# Mutating a minibinder against a hookworm SCP protein

The target is an SCP domain-containing protein from Ancylostoma caninum: MAALHFLLPTFVLLSAASAQQAPPAIGGEIQKLPDCSQLGASALPKKIRERLSTGVVVGAGNMKYDCNLEGFASIFLSNRSLYQVYTANMNIIQSEFEDVKTKDYKVRAFIRKAVKSWADLFFEIKGERSLFGCNYKLDGKKYKVVCLYM

The starting design is an 86-residue minibinder: DSERKELKLLIRFMRQMARRIMKDAEKSNISPSSKRKLRRRHKKFEKKADKLEASSNDDDPDEFKRRIKKLVKEFPALSDEYKKHQ

Structure prediction before any mutation:
């Protein structure tokens, strides 16, 4: 006897809220990034923090953003030797990238390149680190970015 | 000078990070004895930081740097103890 295979069409209700699905628990923390306003002029612009944070979390997994690591990253960029001497014992890993700024080379494209260049580091630190923070500098000739992981 | 200003910022960020680590440790499931050890290390670190900042405008540059180097050695013990239990 051949059983009648009737495929019940499962009505998948396309809710208008399907594009509003709650982000993963990881994504929720990323979407609620701190503004780091206590850093004053050393704080990243909001959009740059968002882009860097998204790239890091996608590549290296869930970590909490830390404004003090954003602060350390600003010191890394302004005075690398001072940063290295005084943070040597803090077990901080770094990923850095720089590139020459040309006429149509926008910061979004620069950040994309930076995050892509860190793929091997992301594999190494995945699941091993809990905090990160980044900073960025444009000196008129070069884009420079660093992320710090703790 | 600008180096002294940067070192003061580094201390402030380190203190805030130590406070964050301690706050996260208190909420975690690590053992009560590990929490007590972390509280002790955090208190020791904060006391040294308070003394350093109280004298920071008065110290000569070399003494200030030497005191900062001693202070930052206390920080890894706090961070490493917490990481052991994550």
């Amino acid at each position: 006897m051949a059983a009648l295979h009737f495929l019940l069409p499962t009505f998948v209700l396309l809710s208008a809220a399907s594009a509003q699905q709650a982000p993963p628990a990881i994504g929720g923390e990323i979407q609620k990034l701190p503004d780091c306003s206590q850093l004053g002029a050393s704080a990243l612009p909001k959009k740059i923090r968002e882009r860097l944070s998204t790239g890091v979390v996608v590549g290296a997994g869930n970590m909490k953003y830390d404004c003090n690591l954003e602060g350390f990253a600003s010191i890394f960029l302004s005075n690398r030797s001072l940063y290295q001497v005084y943070t040597a014992n803090m077990n901080i890993i770094q990923s850095e990238f720089e590139d020459v700024k040309t006429k149509d080379y926008k910061v979004r494209a620069f950040i994309r390149k930076a995050v892509k260049s860190w793929a091997d580091l992301f594999f190494e630190i995945k699941g091993e680190r809990s905090l990160f923070g980044c900073n960025y500098k444009l000196d008129g000739k070069k884009y420079k970015v660093v992320c710090l992981y703790m | 000078d600008s180096e002294r200003k940067e070192l003061k910022l580094l201390i402030r960020f380190m203190r805030q990070m130590a406070r964050r680590i301690m706050k996260d440790a208190e909420k975690s499931n690590i053992s009560p004895s590990s929490k007590r050890k972390l509280r002790r290390r955090h208190k020791k670190f904060e006391k040294k930081a308070d003394k350093l900042e109280a004298s920071s405008n008065d110290d000569d540059p070399d003494e200030f740097k030497r005191r900062i180097k001693k202070l930052v050695k206390e920080f890894p013990a706090l961070s490493d103890e917490y990481k052991k239990h994550q």

The target site combines hydrophobic and aromatic residues, including Phe72, Ile75, Tyr86, Met90 and Met150, with polar ones such as Asp66, Asn68, Ser78 and Asn79. The binder meets it with helix 1 (contacts from Glu6 to Arg20) and helix 3 (Lys65 to Lys83).

All structures and outcomes here are computed, not measured. Each trial applies the binder mutations in its heading to the running best, initially the starting design, and is compared with it.

## Isoleucine in place of Leu9, histidine of Arg20, glutamate of Asp80, methionine of Gln86

Problem: For this variant, which way does predicted binding move, if at all?

Solution: Sharply downward. Binder Arg20 originally forms a salt bridge with target Asp66 and a hydrogen bond to the target's Tyr65 backbone. Shorter, mostly neutral histidine may lose both, but the variant cannot be placed reliably and no mutation is isolated.

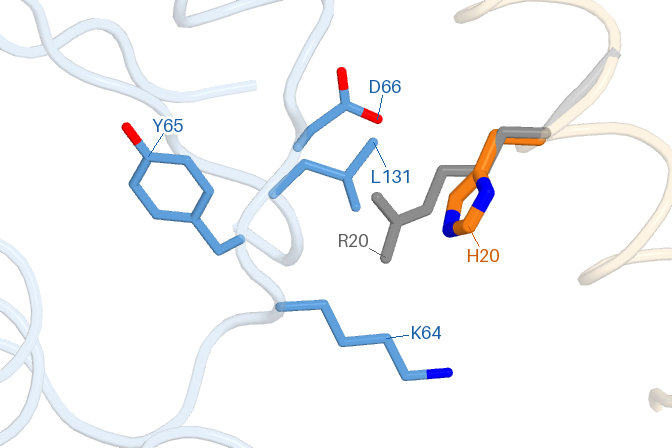
Histidine (orange) in place of binder Arg20 (gray), with target Lys64, Tyr65, Asp66 and Leu131 (blue). These views use one predicted model apiece and draw its polar contacts as dashes; the text counts only contacts that most of the models share.

## Arginine in place of Glu3 and Leu7, methionine of Glu6, glutamate of Asp24

Problem: Could these mutations give the binder a tighter hold?

Solution: No, a looser hold is predicted. The binder sits differently, with position 6 trading hydrogen bonds to target Ser78 and Asn79 for packing against Phe72, Ile75 and Tyr86. Losing that polar anchor may contribute.

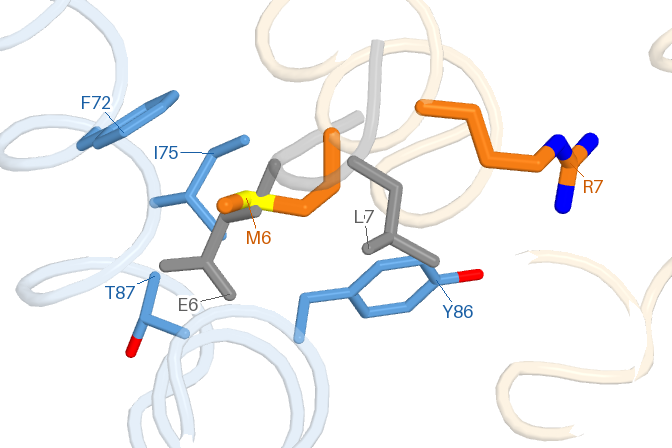
Methionine in place of Glu6 and arginine of Leu7, with target Phe72, Ile75 and Tyr86.

## Isoleucine in place of Lys65

Problem: My budget covers only variants predicted to bind better. Does this qualify?

Solution: It doesn't; predicted binding falls steeply. Binder Lys65 lies against target Tyr86, and no dependable arrangement emerges with isoleucine. Lysine's long, flexible chain may suit the ring better than a branched one.

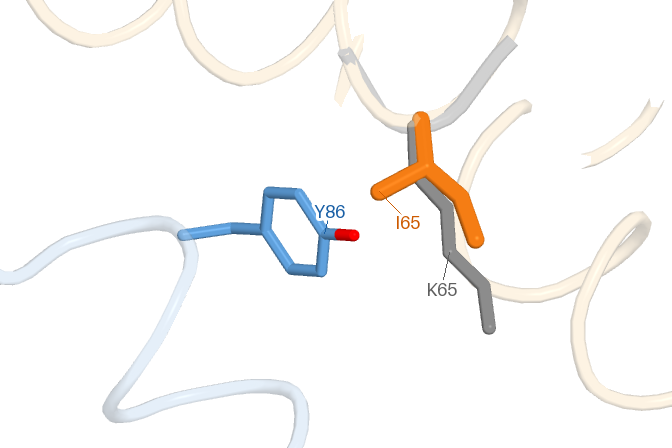
Isoleucine in place of Lys65, with target Tyr86.

## Asparagine in place of Phe13

Problem: In which direction, if any, does asparagine take binding?

Solution: Far downward, in the prediction. Binder Phe13 nestles among target Leu39, Gly71, Phe72 and Ile75. Small, polar asparagine probably cannot cover this greasy patch, and the binder's placement becomes uncertain.

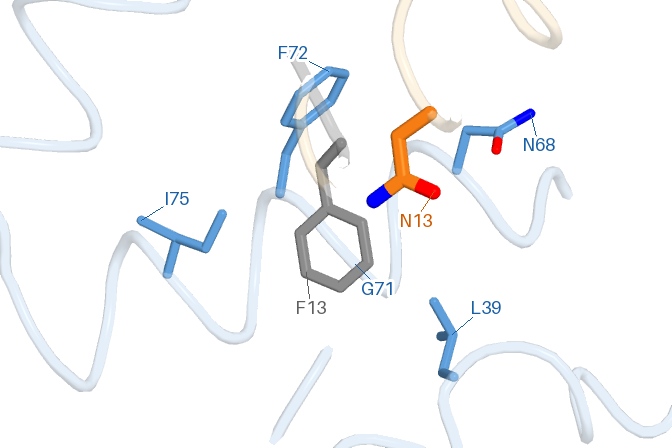
Asparagine in place of Phe13, with target Leu39, Gly71, Phe72 and Ile75.

## Phenylalanine in place of Leu7, isoleucine of Leu10, alanine of Lys65, tyrosine of Phe75

Problem: Could this set tighten the hold?

Solution: No, the modelled hold is much looser. Binder Leu7, Leu10 and Lys65 all originally touch target Tyr86, while binder Phe75 meets target Met90 and Met150. Without a trustworthy new structure, the cause stays unclear.

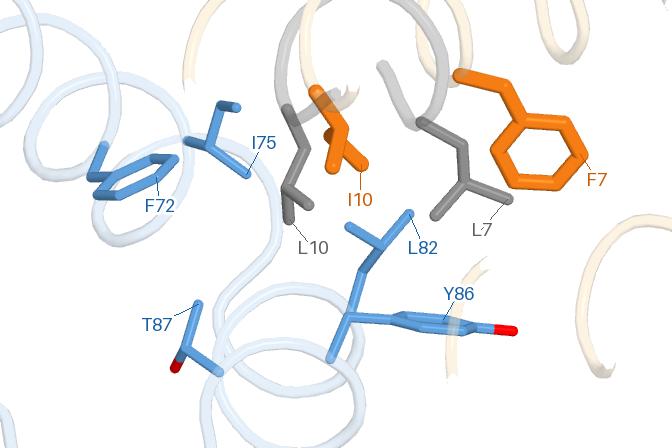
Isoleucine in place of Leu10 and phenylalanine of Leu7, with target Leu82 and Tyr86.

## Lysine in place of Glu6, aspartate of Phe13, tyrosine of Phe75, glycine of Pro76

Problem: Does this variant fit a budget reserved for improvements?

Solution: It doesn't; computed binding drops greatly, with no convincing complex. Aspartate would bring charge to the hydrophobic patch under binder Phe13, though the other mutations may also hurt.

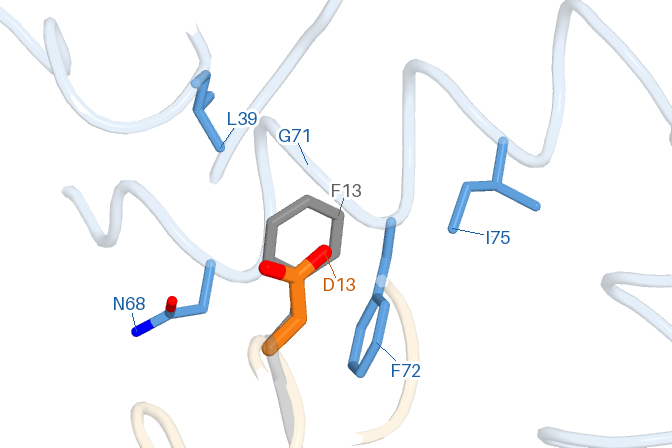
Aspartate in place of Phe13, with target Leu39, Phe72 and Ile75.

## Methionine in place of Phe13

Problem: Does predicted binding rise, fall or stay level?

Solution: It falls a long way, and the binder finds no clear position. Methionine is hydrophobic too, so the patch around target Gly71 and Phe72 seems to need the ring's shape as well.

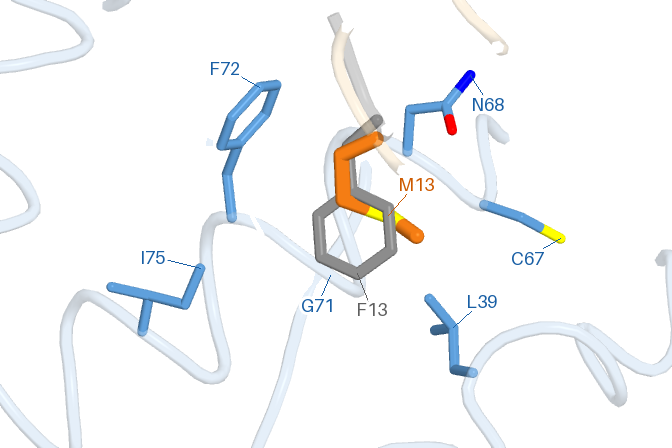
Methionine in place of Phe13, with target Gly71, Phe72 and Ile75.

## Alanine in place of Glu3, lysine of Glu6 and Arg12, asparagine of Gln16

Problem: Could these mutations strengthen the grip?

Solution: No, a far weaker grip is expected. Lysine cannot accept hydrogen bonds from target Ser78 and Asn79 as binder Glu6 can. That is only one possible cause, since the new contacts are unresolved.

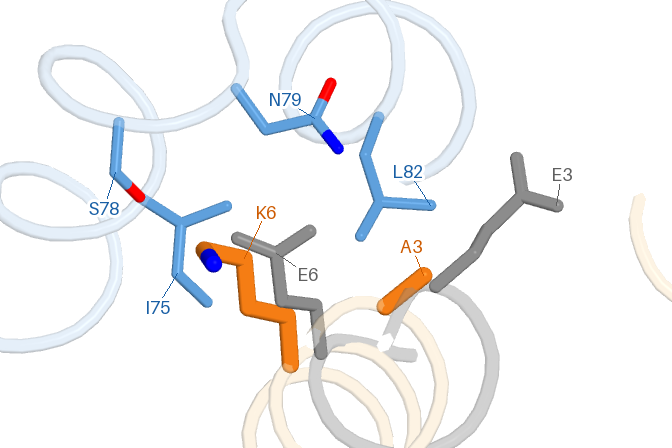
Lysine in place of Glu6 and alanine of Glu3, with target Ser78, Asn79 and Leu82.

## Leucine in place of Glu6, lysine of Leu10, isoleucine of Gln16, alanine of Val72

Problem: I can only fund gains in binding. Does this qualify?

Solution: It doesn't; predicted binding plunges, leaving no reliable fit. Leucine lacks binder Glu6's hydrogen-bonding group, and lysine adds charge where binder Leu10 meets target Tyr86. Either could contribute.

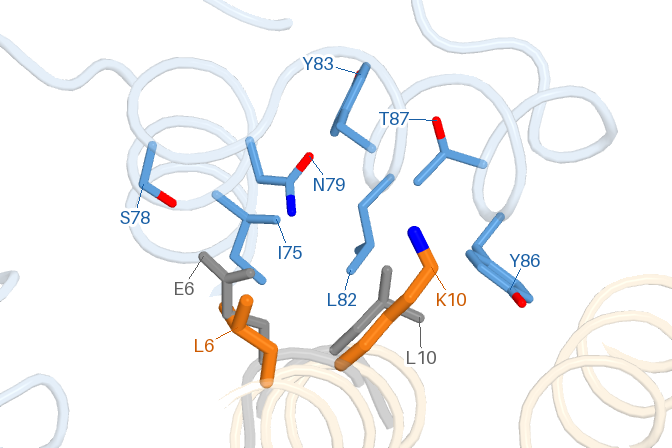
Lysine in place of Leu10 and leucine of Glu6, with target Ser78, Asn79 and Tyr86.

## Leucine in place of Glu3, threonine of Leu10, tryptophan of Phe13, glycine of Lys65

Problem: Which way, if any, does modelled binding go?

Solution: Steeply downward, with the binder's position in doubt. Tryptophan may be too bulky for binder Phe13's spot, while threonine and glycine offer target Tyr86 less surface.

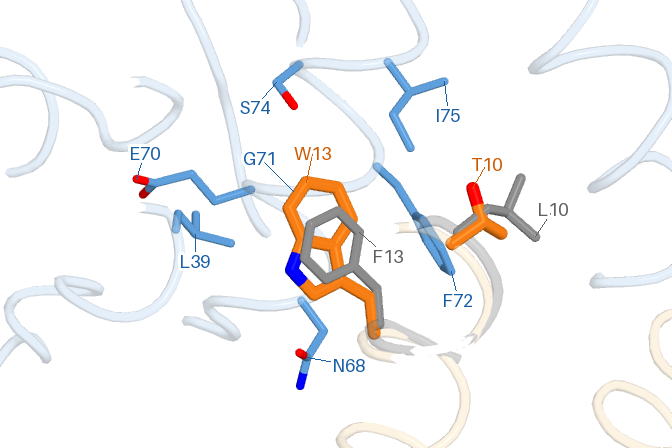
Tryptophan in place of Phe13 and threonine of Leu10, with target Gly71, Phe72 and Ile75.

## Isoleucine in place of Phe13

Problem: Could isoleucine give a tighter hold?

Solution: No, the predicted hold loosens. Isoleucine touches target Asn68, Gly71 and Phe72 but misses Leu39 and Ile75. The binder shifts: its Leu9 and Leu10 pick up target Ile75, while its Met14 and Met17 lose target Met90, Leu69 and Met150. Phenylalanine apparently helps seat the whole helix.

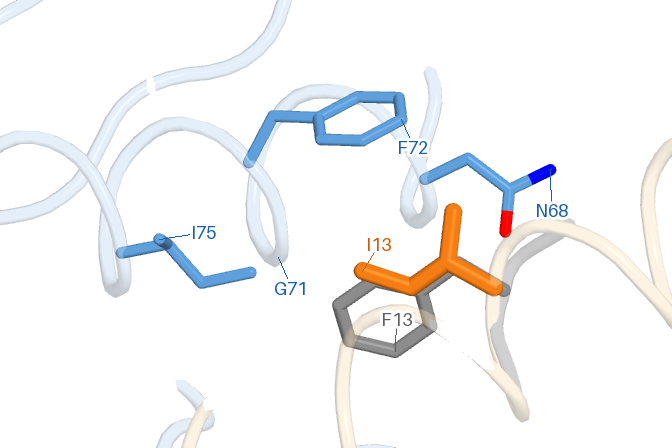
Isoleucine in place of Phe13, with target Asn68, Gly71, Phe72 and Ile75.

## Glycine in place of Gln16

Problem: With money only for improved binders, should I include this one?

Solution: Yes; predicted binding rises greatly. Binder Gln16 rests against target Asn68, whereas glycine makes a backbone hydrogen bond to it. Although glycine usually destabilizes helices, removing the side chain may let helix 1 approach more closely. This variant becomes the running best.

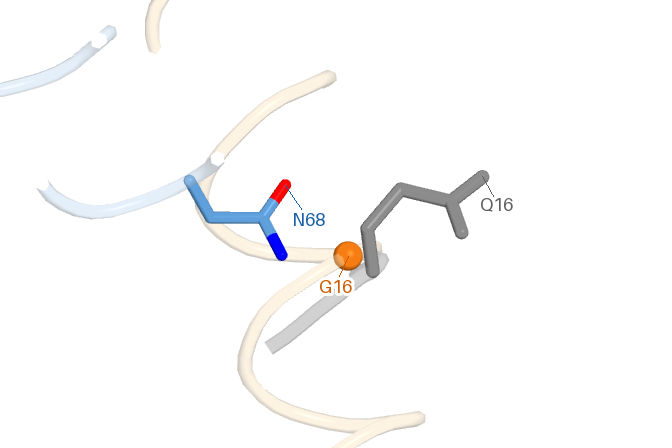
Glycine in place of Gln16, with target Asn68.

## Arginine in place of Phe13, leucine of Met14, lysine of Arg20, phenylalanine of Val72

Problem: What direction does computed binding take, if any?

Solution: Strongly downward, with no credible docking. Arginine would put charge on the hydrophobic patch, and lysine may pair with target Asp66 less well than binder Arg20 does. The effects cannot be separated.

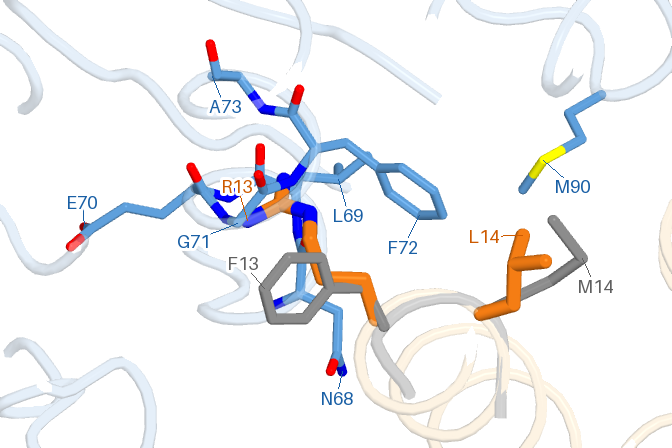
Arginine in place of Phe13 and leucine of Met14, with target Gly71, Phe72 and Met90.

## Lysine in place of Met14

Problem: Could lysine make the hold firmer?

Solution: No, it is predicted to be far looser. Binder Met14 leans on target Met90, and with lysine no settled complex appears. Burying a charge there is probably costly.

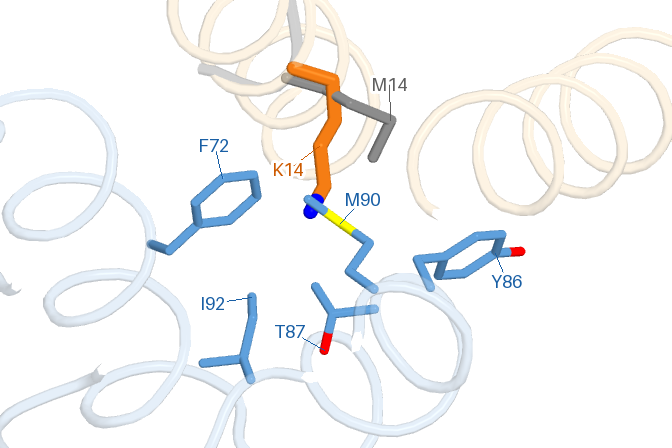
Lysine in place of Met14, with target Phe72, Tyr86 and Met90.

## Phenylalanine in place of Leu10, leucine of Met17, threonine of Val72, valine of Gln86

Problem: Does this set qualify for an improvements-only budget?

Solution: It qualifies; predicted binding goes up. Binder Phe10 keeps target Tyr86 and adds Phe72, Ile75 and Thr87. Binder Leu17 exchanges target Asp66 for Phe72 while retaining Asn68, Leu69 and Met150. Binder Thr72 only grazes the target, and Val86 makes no lasting contact. Fuller hydrophobic packing plausibly explains the gain, though no single mutation can be credited. All four carry into the running best.

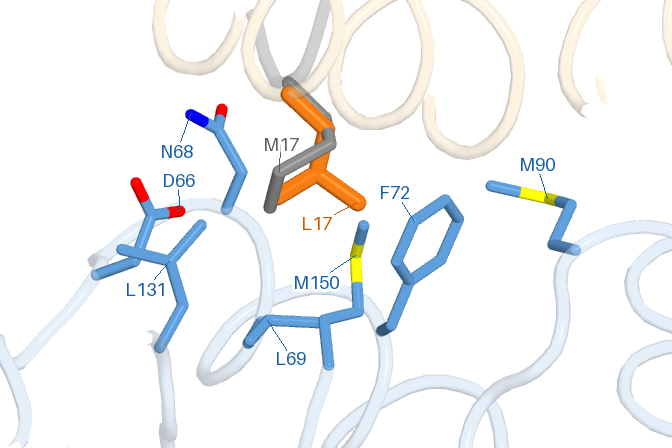
Leucine in place of Met17, with target Asn68, Leu69, Phe72 and Met150.

## Leucine in place of Met14

Problem: Does predicted binding move up, down or neither?

Solution: Neither, to any clear degree. Leucine keeps target Met90 and gains Phe72, but binder Leu17 loses target Asn68 and Phe72, perhaps cancelling the benefit. The running best keeps Met14.

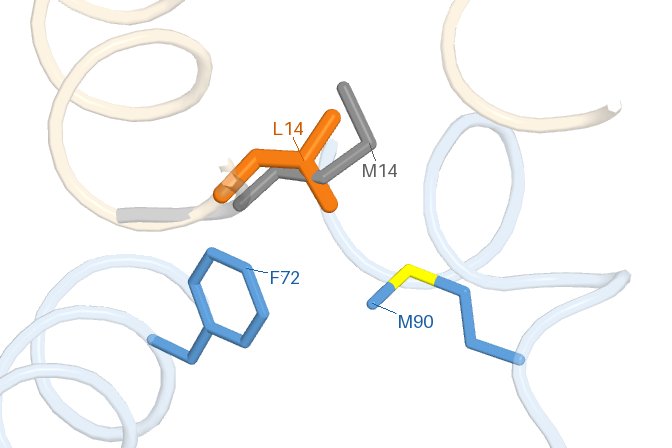
Leucine in place of Met14, with target Phe72 and Met90.

## Tyrosine in place of Glu6, arginine of Phe10, leucine of Gly16, phenylalanine of Leu17

Problem: Could this combination hold the target more tightly?

Solution: No, the computed hold is much looser, and the new contacts are uncertain. Leucine may crowd target Asn68, and arginine may suit binder Phe10's hydrophobic surroundings poorly, but neither is tested alone.

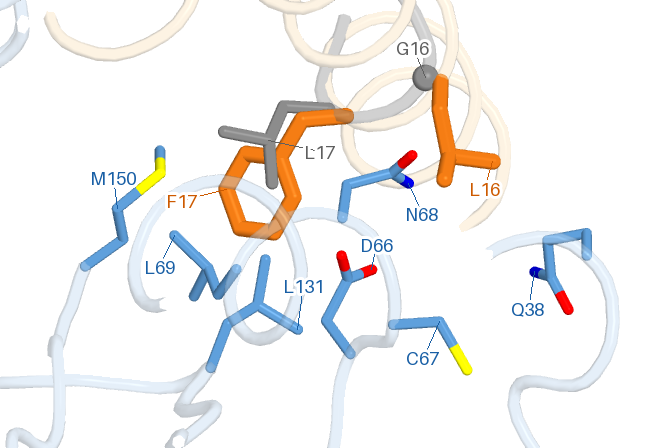
Phenylalanine in place of Leu17 and leucine of Gly16, with target Asn68, Leu69 and Met150.

## The resulting design

The overall best carries Phe10, Gly16, Leu17, Thr72 and Val86, and is predicted to bind far better than the start: DSERKELKLFIRFMRGLARRIMKDAEKSNISPSSKRKLRRRHKKFEKKADKLEASSNDDDPDEFKRRIKKLTKEFPALSDEYKKHV

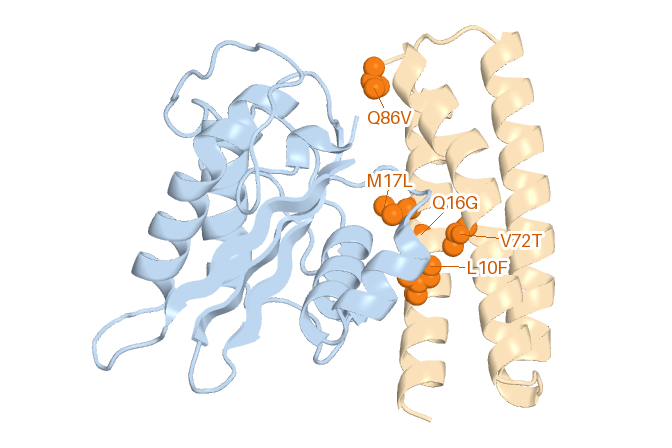
The final complex, with the target pale blue, the binder pale orange and mutated side chains as orange spheres.

## What this target wants

The predictions favor a hydrophobic face on helix 1. Binder Phe10 spans target Phe72, Ile75 and Tyr86, and binder Phe13, which outperforms every single replacement tried, covers the patch around target Gly71. Methionine or leucine suits position 14 against target Met90, and leucine fits position 17.

Around that face, they favor glycine at position 16, bonding through its backbone to target Asn68. The best design also keeps binder Glu6 for target Ser78 and Asn79, and pairs binder Arg20 and Asp24 with target Asp66 and Lys64. On helix 3, binder Lys65, Ile68 and Lys69 meet target Tyr86, while binder Phe75 covers target Met90 and Met150.

The predictions argue against replacing binder Phe13, or putting lysine at position 14 or isoleucine at 65. Less certainly, since those mutations come in groups, they discourage charge at position 10, bulk at 16, and giving up binder Glu6 or Arg20.